# Side-chain changes in a minibinder against PTS ascorbate transporter subunit IIB

The target was PTS ascorbate transporter subunit IIB from Actinomycetota.

Target sequence: MRIVAVCGLGYGTSVILKNNIEKALRSLNVEGATVEAVGVAEARSLGILANIVVTTEELAPLLEGLTAKIVPIRHVIDIDEITKALAKALL

Starting binder sequence: SRRERLFNKAEKIMEKLFKENGISEEDKKEFEDLFFDFLDDIIPEITAKEVEIKVKDYFKQWLKYKN

Computed backbone of the complex, before any changes:
Amino acid sequence: MRIVAVCGLGYGTSVILKNNIEKALRSLNVEGATVEAVGVAEARSLGILANIVVTTEELAPLLEGLTAKIVPIRHVIDIDEITKALAKALL
Amino acid sequence: SRRERLFNKAEKIMEKLFKENGISEEDKKEFEDLFFDFLDDIIPEITAKEVEIKVKDYFKQWLKYKN
């Protein structure tokens, strides 16, 4: 399973989101998933290969048309929000 | 140790950011706990030069969340 993390236009914040996704996956006991942090410019091309794309509500419209499940979140440091959103997406 | 040096560098940068932004003592503790947990996770992958960038990026996102 391939997960892509995209937040903001700054590449540094995608690493924060990636880290929190990895924590959420551990708390959900999900194994075998890979998480890749990218910027918006790479997100569509890598999103074609992804099962899930986790992004912000502001960026989600830019990722329309991908076959990946788009998971919008409000705050990249909110681990509870991210965990709940991932749990729903993985059902 | 390398971990101690990186943590000390982050702490100094935090002190400057807290002072510049008028951060309360309760909020300082919250941010420190969050960022040091994040830093421990990424230490194998970052350099000392990158610590300042990561503290500032994290602080910006934390301020957005608090406000």

All structures and binding outcomes described here were computational predictions, and none was measured in an experiment.

## 1. Asp41Thr

The Asp41Thr mutant ranked lower than the starting design, which remained the parent. Asp41, on the binder's second helix, had formed a hydrogen bond with target Asn19. With threonine there, the binder could not be placed on the target with confidence. Threonine can also form hydrogen bonds, but its shorter reach and lack of charge probably made it a poor substitute.

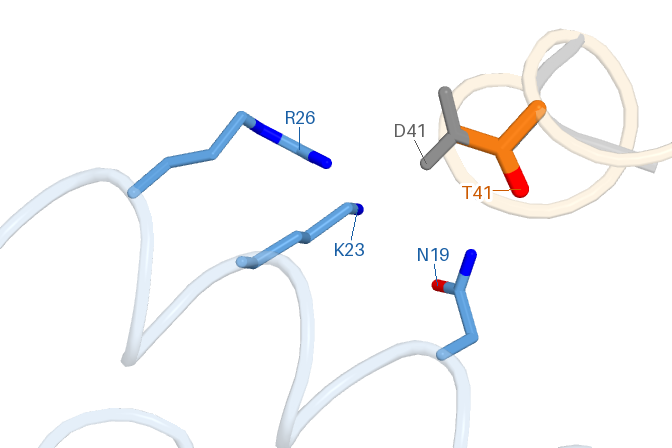
Asp41Thr is overlaid on the parent's pose, with the old side chain in gray, the new one in orange, and target Asn19, Lys23 and Arg26 in blue. These views use one predicted model apiece and draw its polar contacts as dashes; the discussion ignores those that don't recur across predictions.

## 2. Lys54His

Lys54His was predicted to boost binding greatly. The lysine, on the binder's third helix, had only grazed target Val15, whereas histidine packed against it. A compact ring plausibly suited this nonpolar spot better than a flexible, charged chain. Although binder Gln61 lost its contact with target Thr13, the mutant became the new parent.

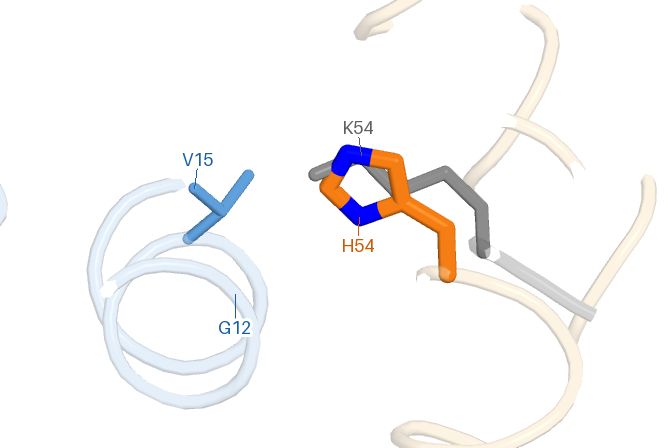
Lys54His is shown beside target Gly12 and Val15.

## 3. Tyr65Val

With Tyr65Val, predicted affinity was lower, and the change was discarded. Tyr65, near the end of the binder's third helix, had rested against His75, Ile77 and Asp78 in a target loop. Valine kept the contacts with His75 and Ile77 but lost Asp78, suggesting that it was too small to cover the same surface.

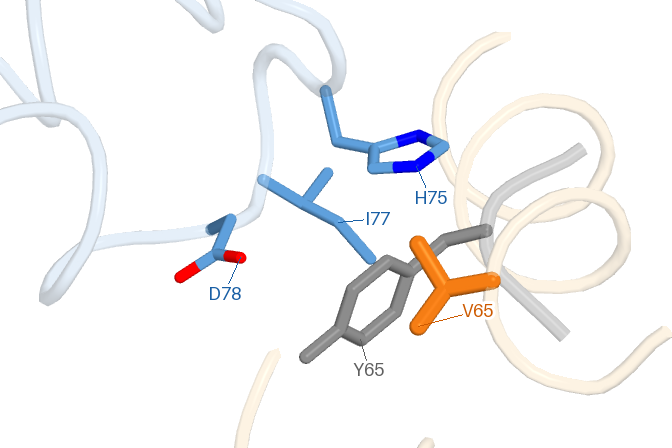
Tyr65Val is shown with target His75, Ile77 and Asp78.

## 4. Ile42Glu/Tyr65Pro

Ile42Glu/Tyr65Pro was far inferior to the parent by the score. Binder Ile42 had brushed target Val15, and the glutamate made no lasting contact. Of the tyrosine's partners on the target, Pro65 kept only Ile77, and the binder adopted a different pose. Proline may have both uncovered the target loop and disturbed the binder's helix, although its effect could not be separated from that of the glutamate.

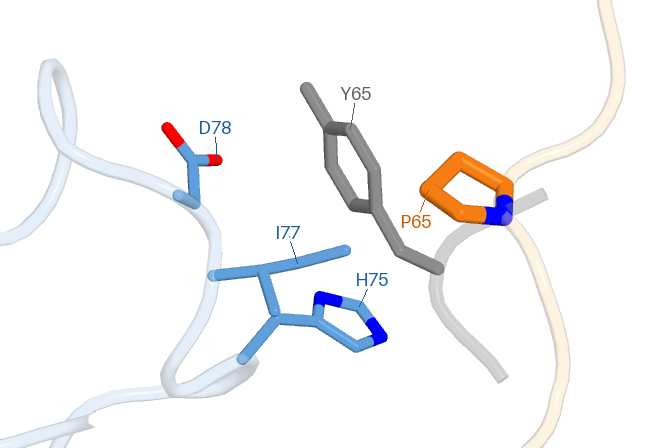
The Tyr65Pro change appears beside target His75, Ile77 and Asp78.

## 5. Gln61Met

Gln61Met was predicted to be severely damaging. At this position on the binder's third helix, glutamine and methionine both packed against target Val76, so the contacts did not explain the loss. The polar amide may have mattered in a way that a nonpolar chain of similar size could not reproduce.

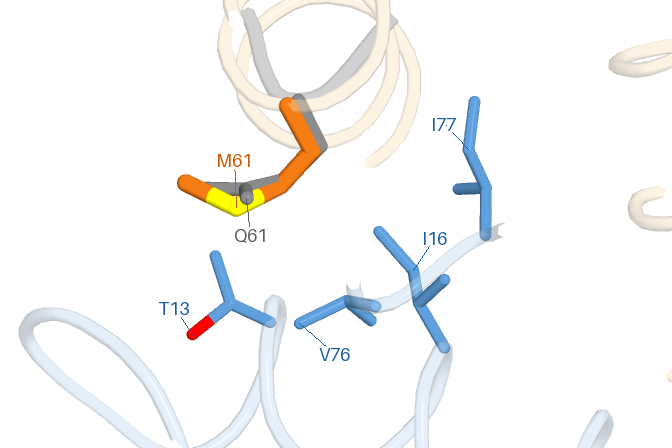
Gln61Met is shown among target Thr13, Ile16, Val76 and Ile77.

## 6. Phe38Met/Gln61Val

The Phe38Met/Gln61Val mutant ranked far lower than the parent. Binder Phe38, on the second helix, had lain against Val15, Ile16 and Asn19 of a target helix, while Gln61 met target Val76. No reliable pose emerged for the mutant. Loss of the flat ring, the amide or both could have been responsible.

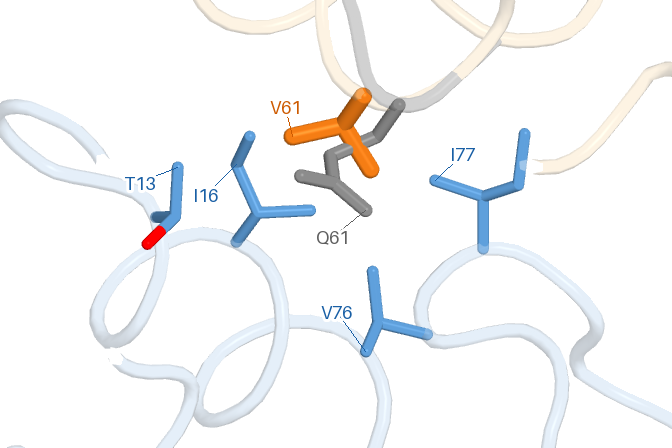
The Gln61Val change is drawn with target Thr13, Ile16, Val76 and Ile77.

## 7. Asp37Leu/Tyr58Ser

Asp37Leu/Tyr58Ser was predicted to diminish binding sharply. In the parent, Asp37 formed a salt bridge with target Lys23, and Tyr58 packed against target Ile16 and Ile77, spanning helix and loop. The mutant's placement was uncertain. Leucine cannot form a salt bridge and serine offers little surface for packing, so either change might account for the result.

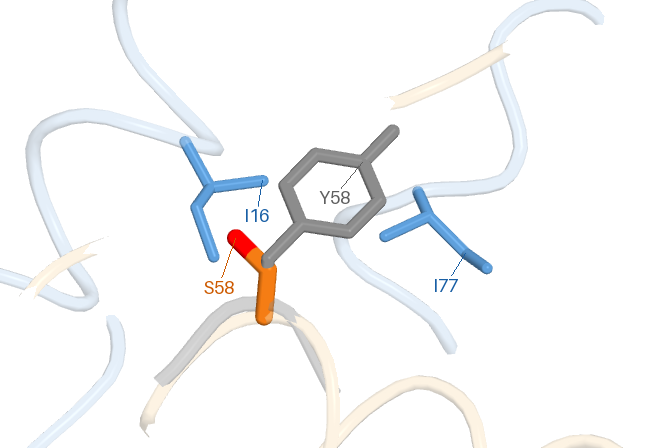
Tyr58Ser is superimposed on the parent's pose near target Ile16 and Ile77.

## 8. Phe38Tyr/Asp57Gly

Phe38Tyr/Asp57Gly was predicted to be tolerated, ranking about level with the parent. Binder Tyr38 met target Val15, Ile16 and Asn19 just as phenylalanine had, consistent with their shared ring doing the packing. On the binder's third helix, Asp57 had packed against target Thr13, whereas glycine only skimmed Thr13 and Ile16. With no net gain, neither change was carried forward.

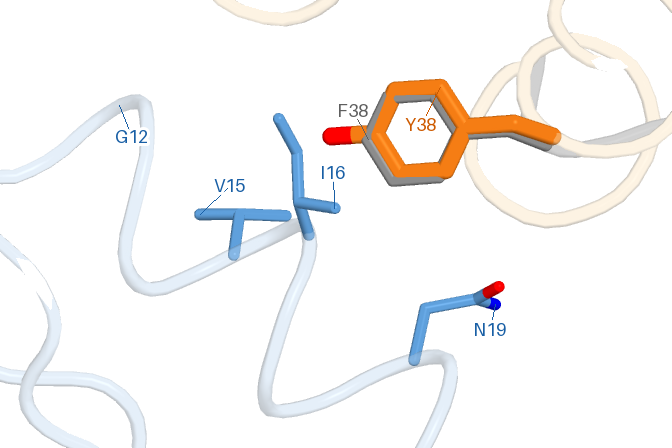
Phe38Tyr is shown against target Gly12, Val15, Ile16 and Asn19.

## 9. Phe38Tyr/Gln61Ile

Predicted affinity was lower for Phe38Tyr/Gln61Ile than for the parent. Binder Tyr38 again preserved the ring's contacts, but Ile61 packed against target Thr13 instead of Val76. Elsewhere in the binder, Asp57 gained a contact with target Gly12, while Trp62 lost target Ile77 and Tyr65 lost target Asp78. Because Tyr38 had been tolerated in the previous pair, isoleucine was the likelier cause, perhaps by loosening the third helix from the target loop.

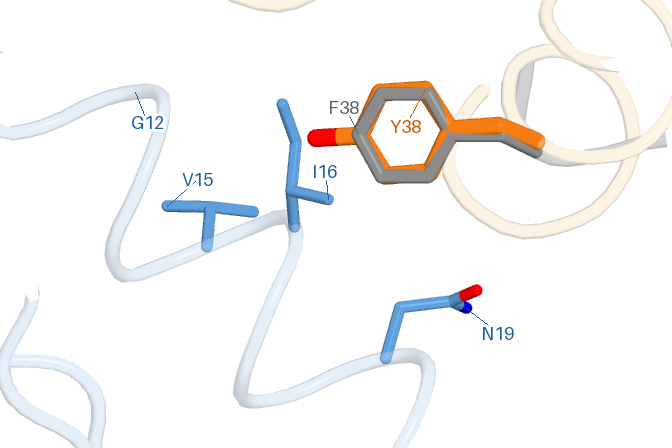
The Phe38Tyr change of this mutant appears with target Gly12, Val15, Ile16 and Asn19.

## 10. Lys64Gly/Tyr65Phe

By the score, Lys64Gly/Tyr65Phe was inferior to the parent. Binder Lys64 had lightly touched target Glu58 and His75, and glycine made no steady contact. Phe65 retained the packing against target His75, Ile77 and Asp78, while the contact with target Thr13 passed from binder Asp57 to Gln61. These small differences left the loss unexplained, though glycine's low helix propensity or the missing tyrosine hydroxyl may have contributed.

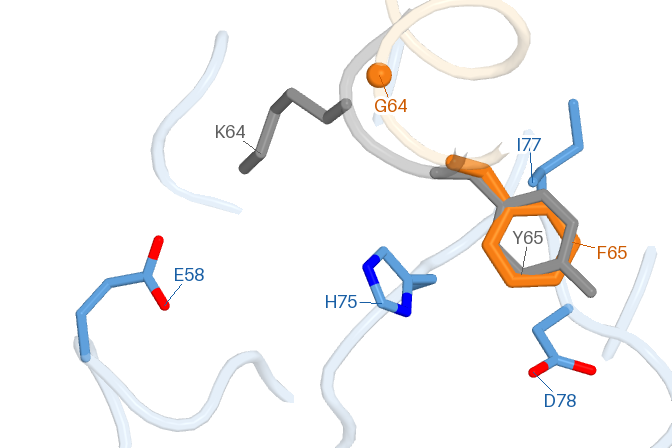
Lys64Gly/Tyr65Phe is shown with target Glu58, His75, Ile77 and Asp78.

## 11. Trp62Arg/Tyr65Asn

Trp62Arg/Tyr65Asn ranked far lower, leaving the Lys54His design as the parent. Binder Trp62 and Tyr65 had both packed against target Ile77, with the tyrosine also covering His75 and Asp78. The prediction gave no dependable pose for the mutant. A charged chain and a small amide were probably poor replacements for aromatic rings around a nonpolar isoleucine.

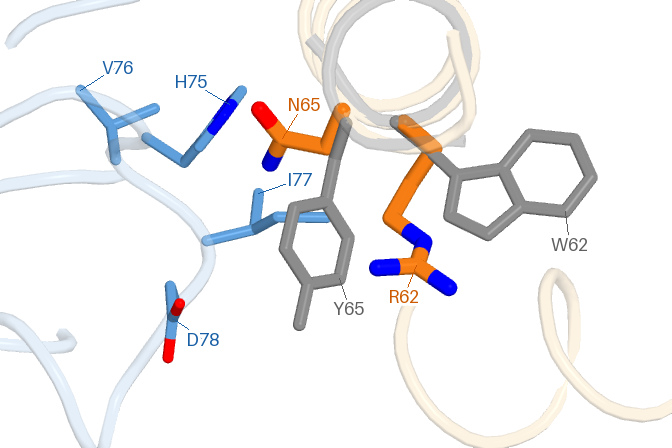
Trp62Arg/Tyr65Asn is overlaid on the parent's pose beside target His75, Val76, Ile77 and Asp78.

## 12. His54Phe/Trp62Phe

His54Phe/Trp62Phe was predicted to be advantageous, and the mutant became the parent. Binder Phe54 packed against target Gly12 as well as Val15, and Phe62 kept the tryptophan's contact with target Ile77. Binder Asp57 moved its packing from target Thr13 to Gly12, and Gln61 regained Thr13. A more hydrophobic ring at position 54 may have extended the benefit seen with histidine, but neither change was tested alone.

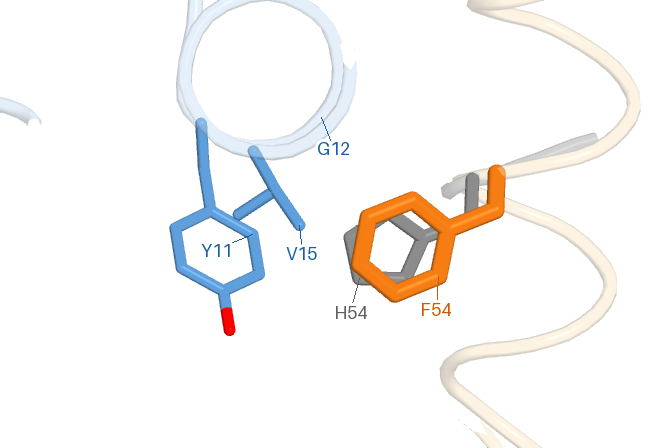
His54Phe is drawn beside target Tyr11, Gly12 and Val15.

## 13. Asp41Val/Tyr65Lys

For Asp41Val/Tyr65Lys, predicted affinity was far lower. In this parent, Asp41 packed against and hydrogen-bonded to target Asn19, and also formed a salt bridge with target Lys23. Valine could supply neither polar interaction, and Lys65 lacked the ring that had covered target His75, Ile77 and Asp78. The mutant could not be positioned reliably, and both changes may have contributed, since each position had already been sensitive to a single change.

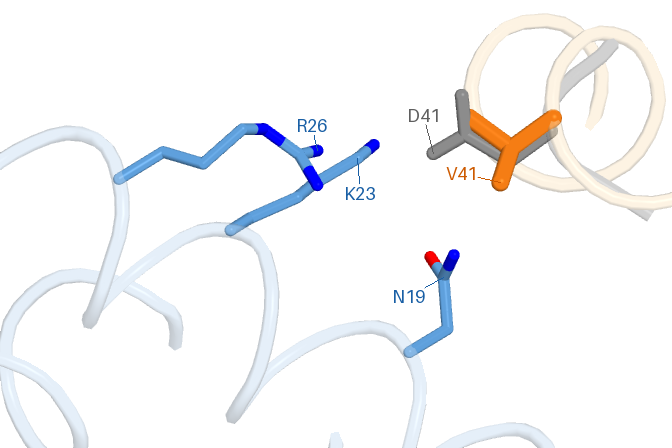
Asp41Val is laid onto the parent's pose near target Asn19, Lys23 and Arg26.

## 14. Asp37Glu/Tyr65Asn

Asp37Glu/Tyr65Asn was predicted to diminish binding and was not kept. Binder Glu37 preserved the salt bridge with target Lys23 and added packing against it. Asn65, like valine earlier, touched target His75 and Ile77 but not Asp78. The reduced coverage of the loop seemed the more likely cause, although a cost from the longer glutamate could not be excluded.

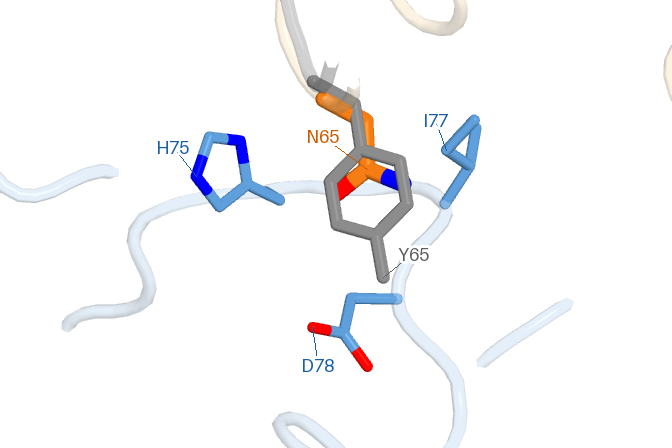
Tyr65Asn is shown next to target His75, Ile77 and Asp78.

## 15. Pro44Asp/Glu45Lys

The Pro44Asp/Glu45Lys mutant was superior by the score and replaced the parent. Neither position, on the binder's second helix, made steady contact with the target before or after the changes. However, binder Glu50 gained a hydrogen bond to target Tyr11. The benefit was presumably indirect: removing the proline or rearranging the local charges may have adjusted how the nearby third helix met the target.

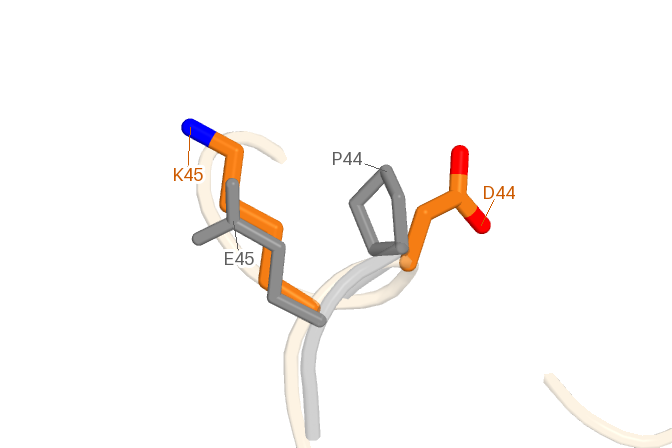
Pro44Asp/Glu45Lys is shown with no target residue near enough to be drawn.

## 16. Asp41Tyr/Lys64Tyr

Asp41Tyr/Lys64Tyr was predicted to be highly damaging. Binder Tyr41 still packed against target Asn19 and found a hydrogen bond to target Glu22, but gave up the hydrogen bond to Asn19 and the salt bridge with Lys23. Binder Lys64 had formed a salt bridge with target Glu58 in this parent, whereas Tyr64 leaned on target His75.

The pose also shifted. The binder lost the contacts of Glu50 and Phe54 with target Tyr11, along with the hydrogen bond from Asp57 to the backbone of target Thr13. The bulky rings apparently could not compensate for the charge pairs they displaced.

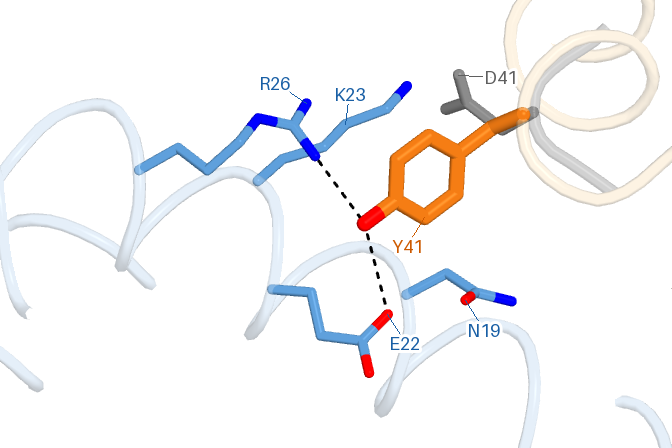
Asp41Tyr is shown with target Asn19, Glu22, Lys23 and Arg26.

## The final design and what the predictions favored

Mutant 15 was the best design overall, ranking far higher than the start and having a confidently predicted interface. Relative to the starting binder, it carried Pro44Asp/Glu45Lys/Lys54Phe/Trp62Phe.

Final binder sequence: SRRERLFNKAEKIMEKLFKENGISEEDKKEFEDLFFDFLDDIIDKITAKEVEIFVKDYFKQFLKYKN

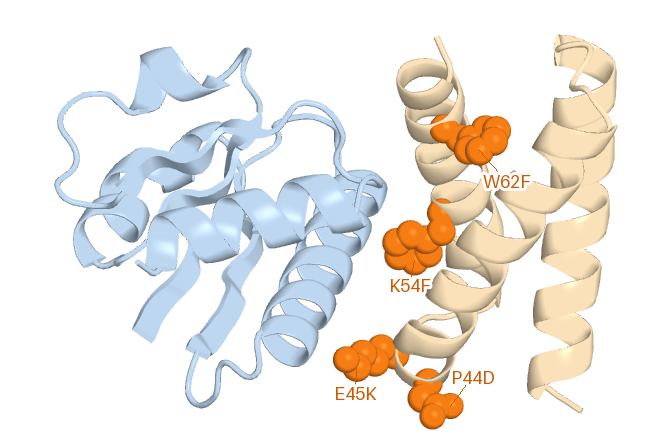
The final complex is shown with the target in pale blue, the binder in pale orange, and the side chains that differ from the start as orange spheres.

The predictions favored aromatic binder side chains over the target's nonpolar surface. Along the target helix, Phe54 covered Tyr11, Gly12 and Val15, and Phe38 covered Val15, Ile16 and Asn19. Binder Tyr58 bridged target Ile16 and Ile77, Phe62 met Ile77, and Tyr65 spanned His75, Ile77 and Asp78. Tyrosine appeared acceptable at binder position 38, as did either tryptophan or phenylalanine at 62, but every mutant that replaced Tyr65 ranked lower.

Around these rings, the favored design matched the target's polar groups. Binder Asp37 and Asp41 paired with target Lys23, and Asp41 also hydrogen-bonded to Asn19. Binder Lys64 paired with target Glu58, while Glu50 hydrogen-bonded to target Tyr11 and Asp57 to the backbone of target Gly12 and Thr13. Glutamine was preferred at binder position 61, against target Thr13 and Val76.

The predictions argued against removing the acid at binder position 41, placing aliphatic side chains at 61, or exchanging the interface rings for small or charged residues, although much of that evidence came from paired changes.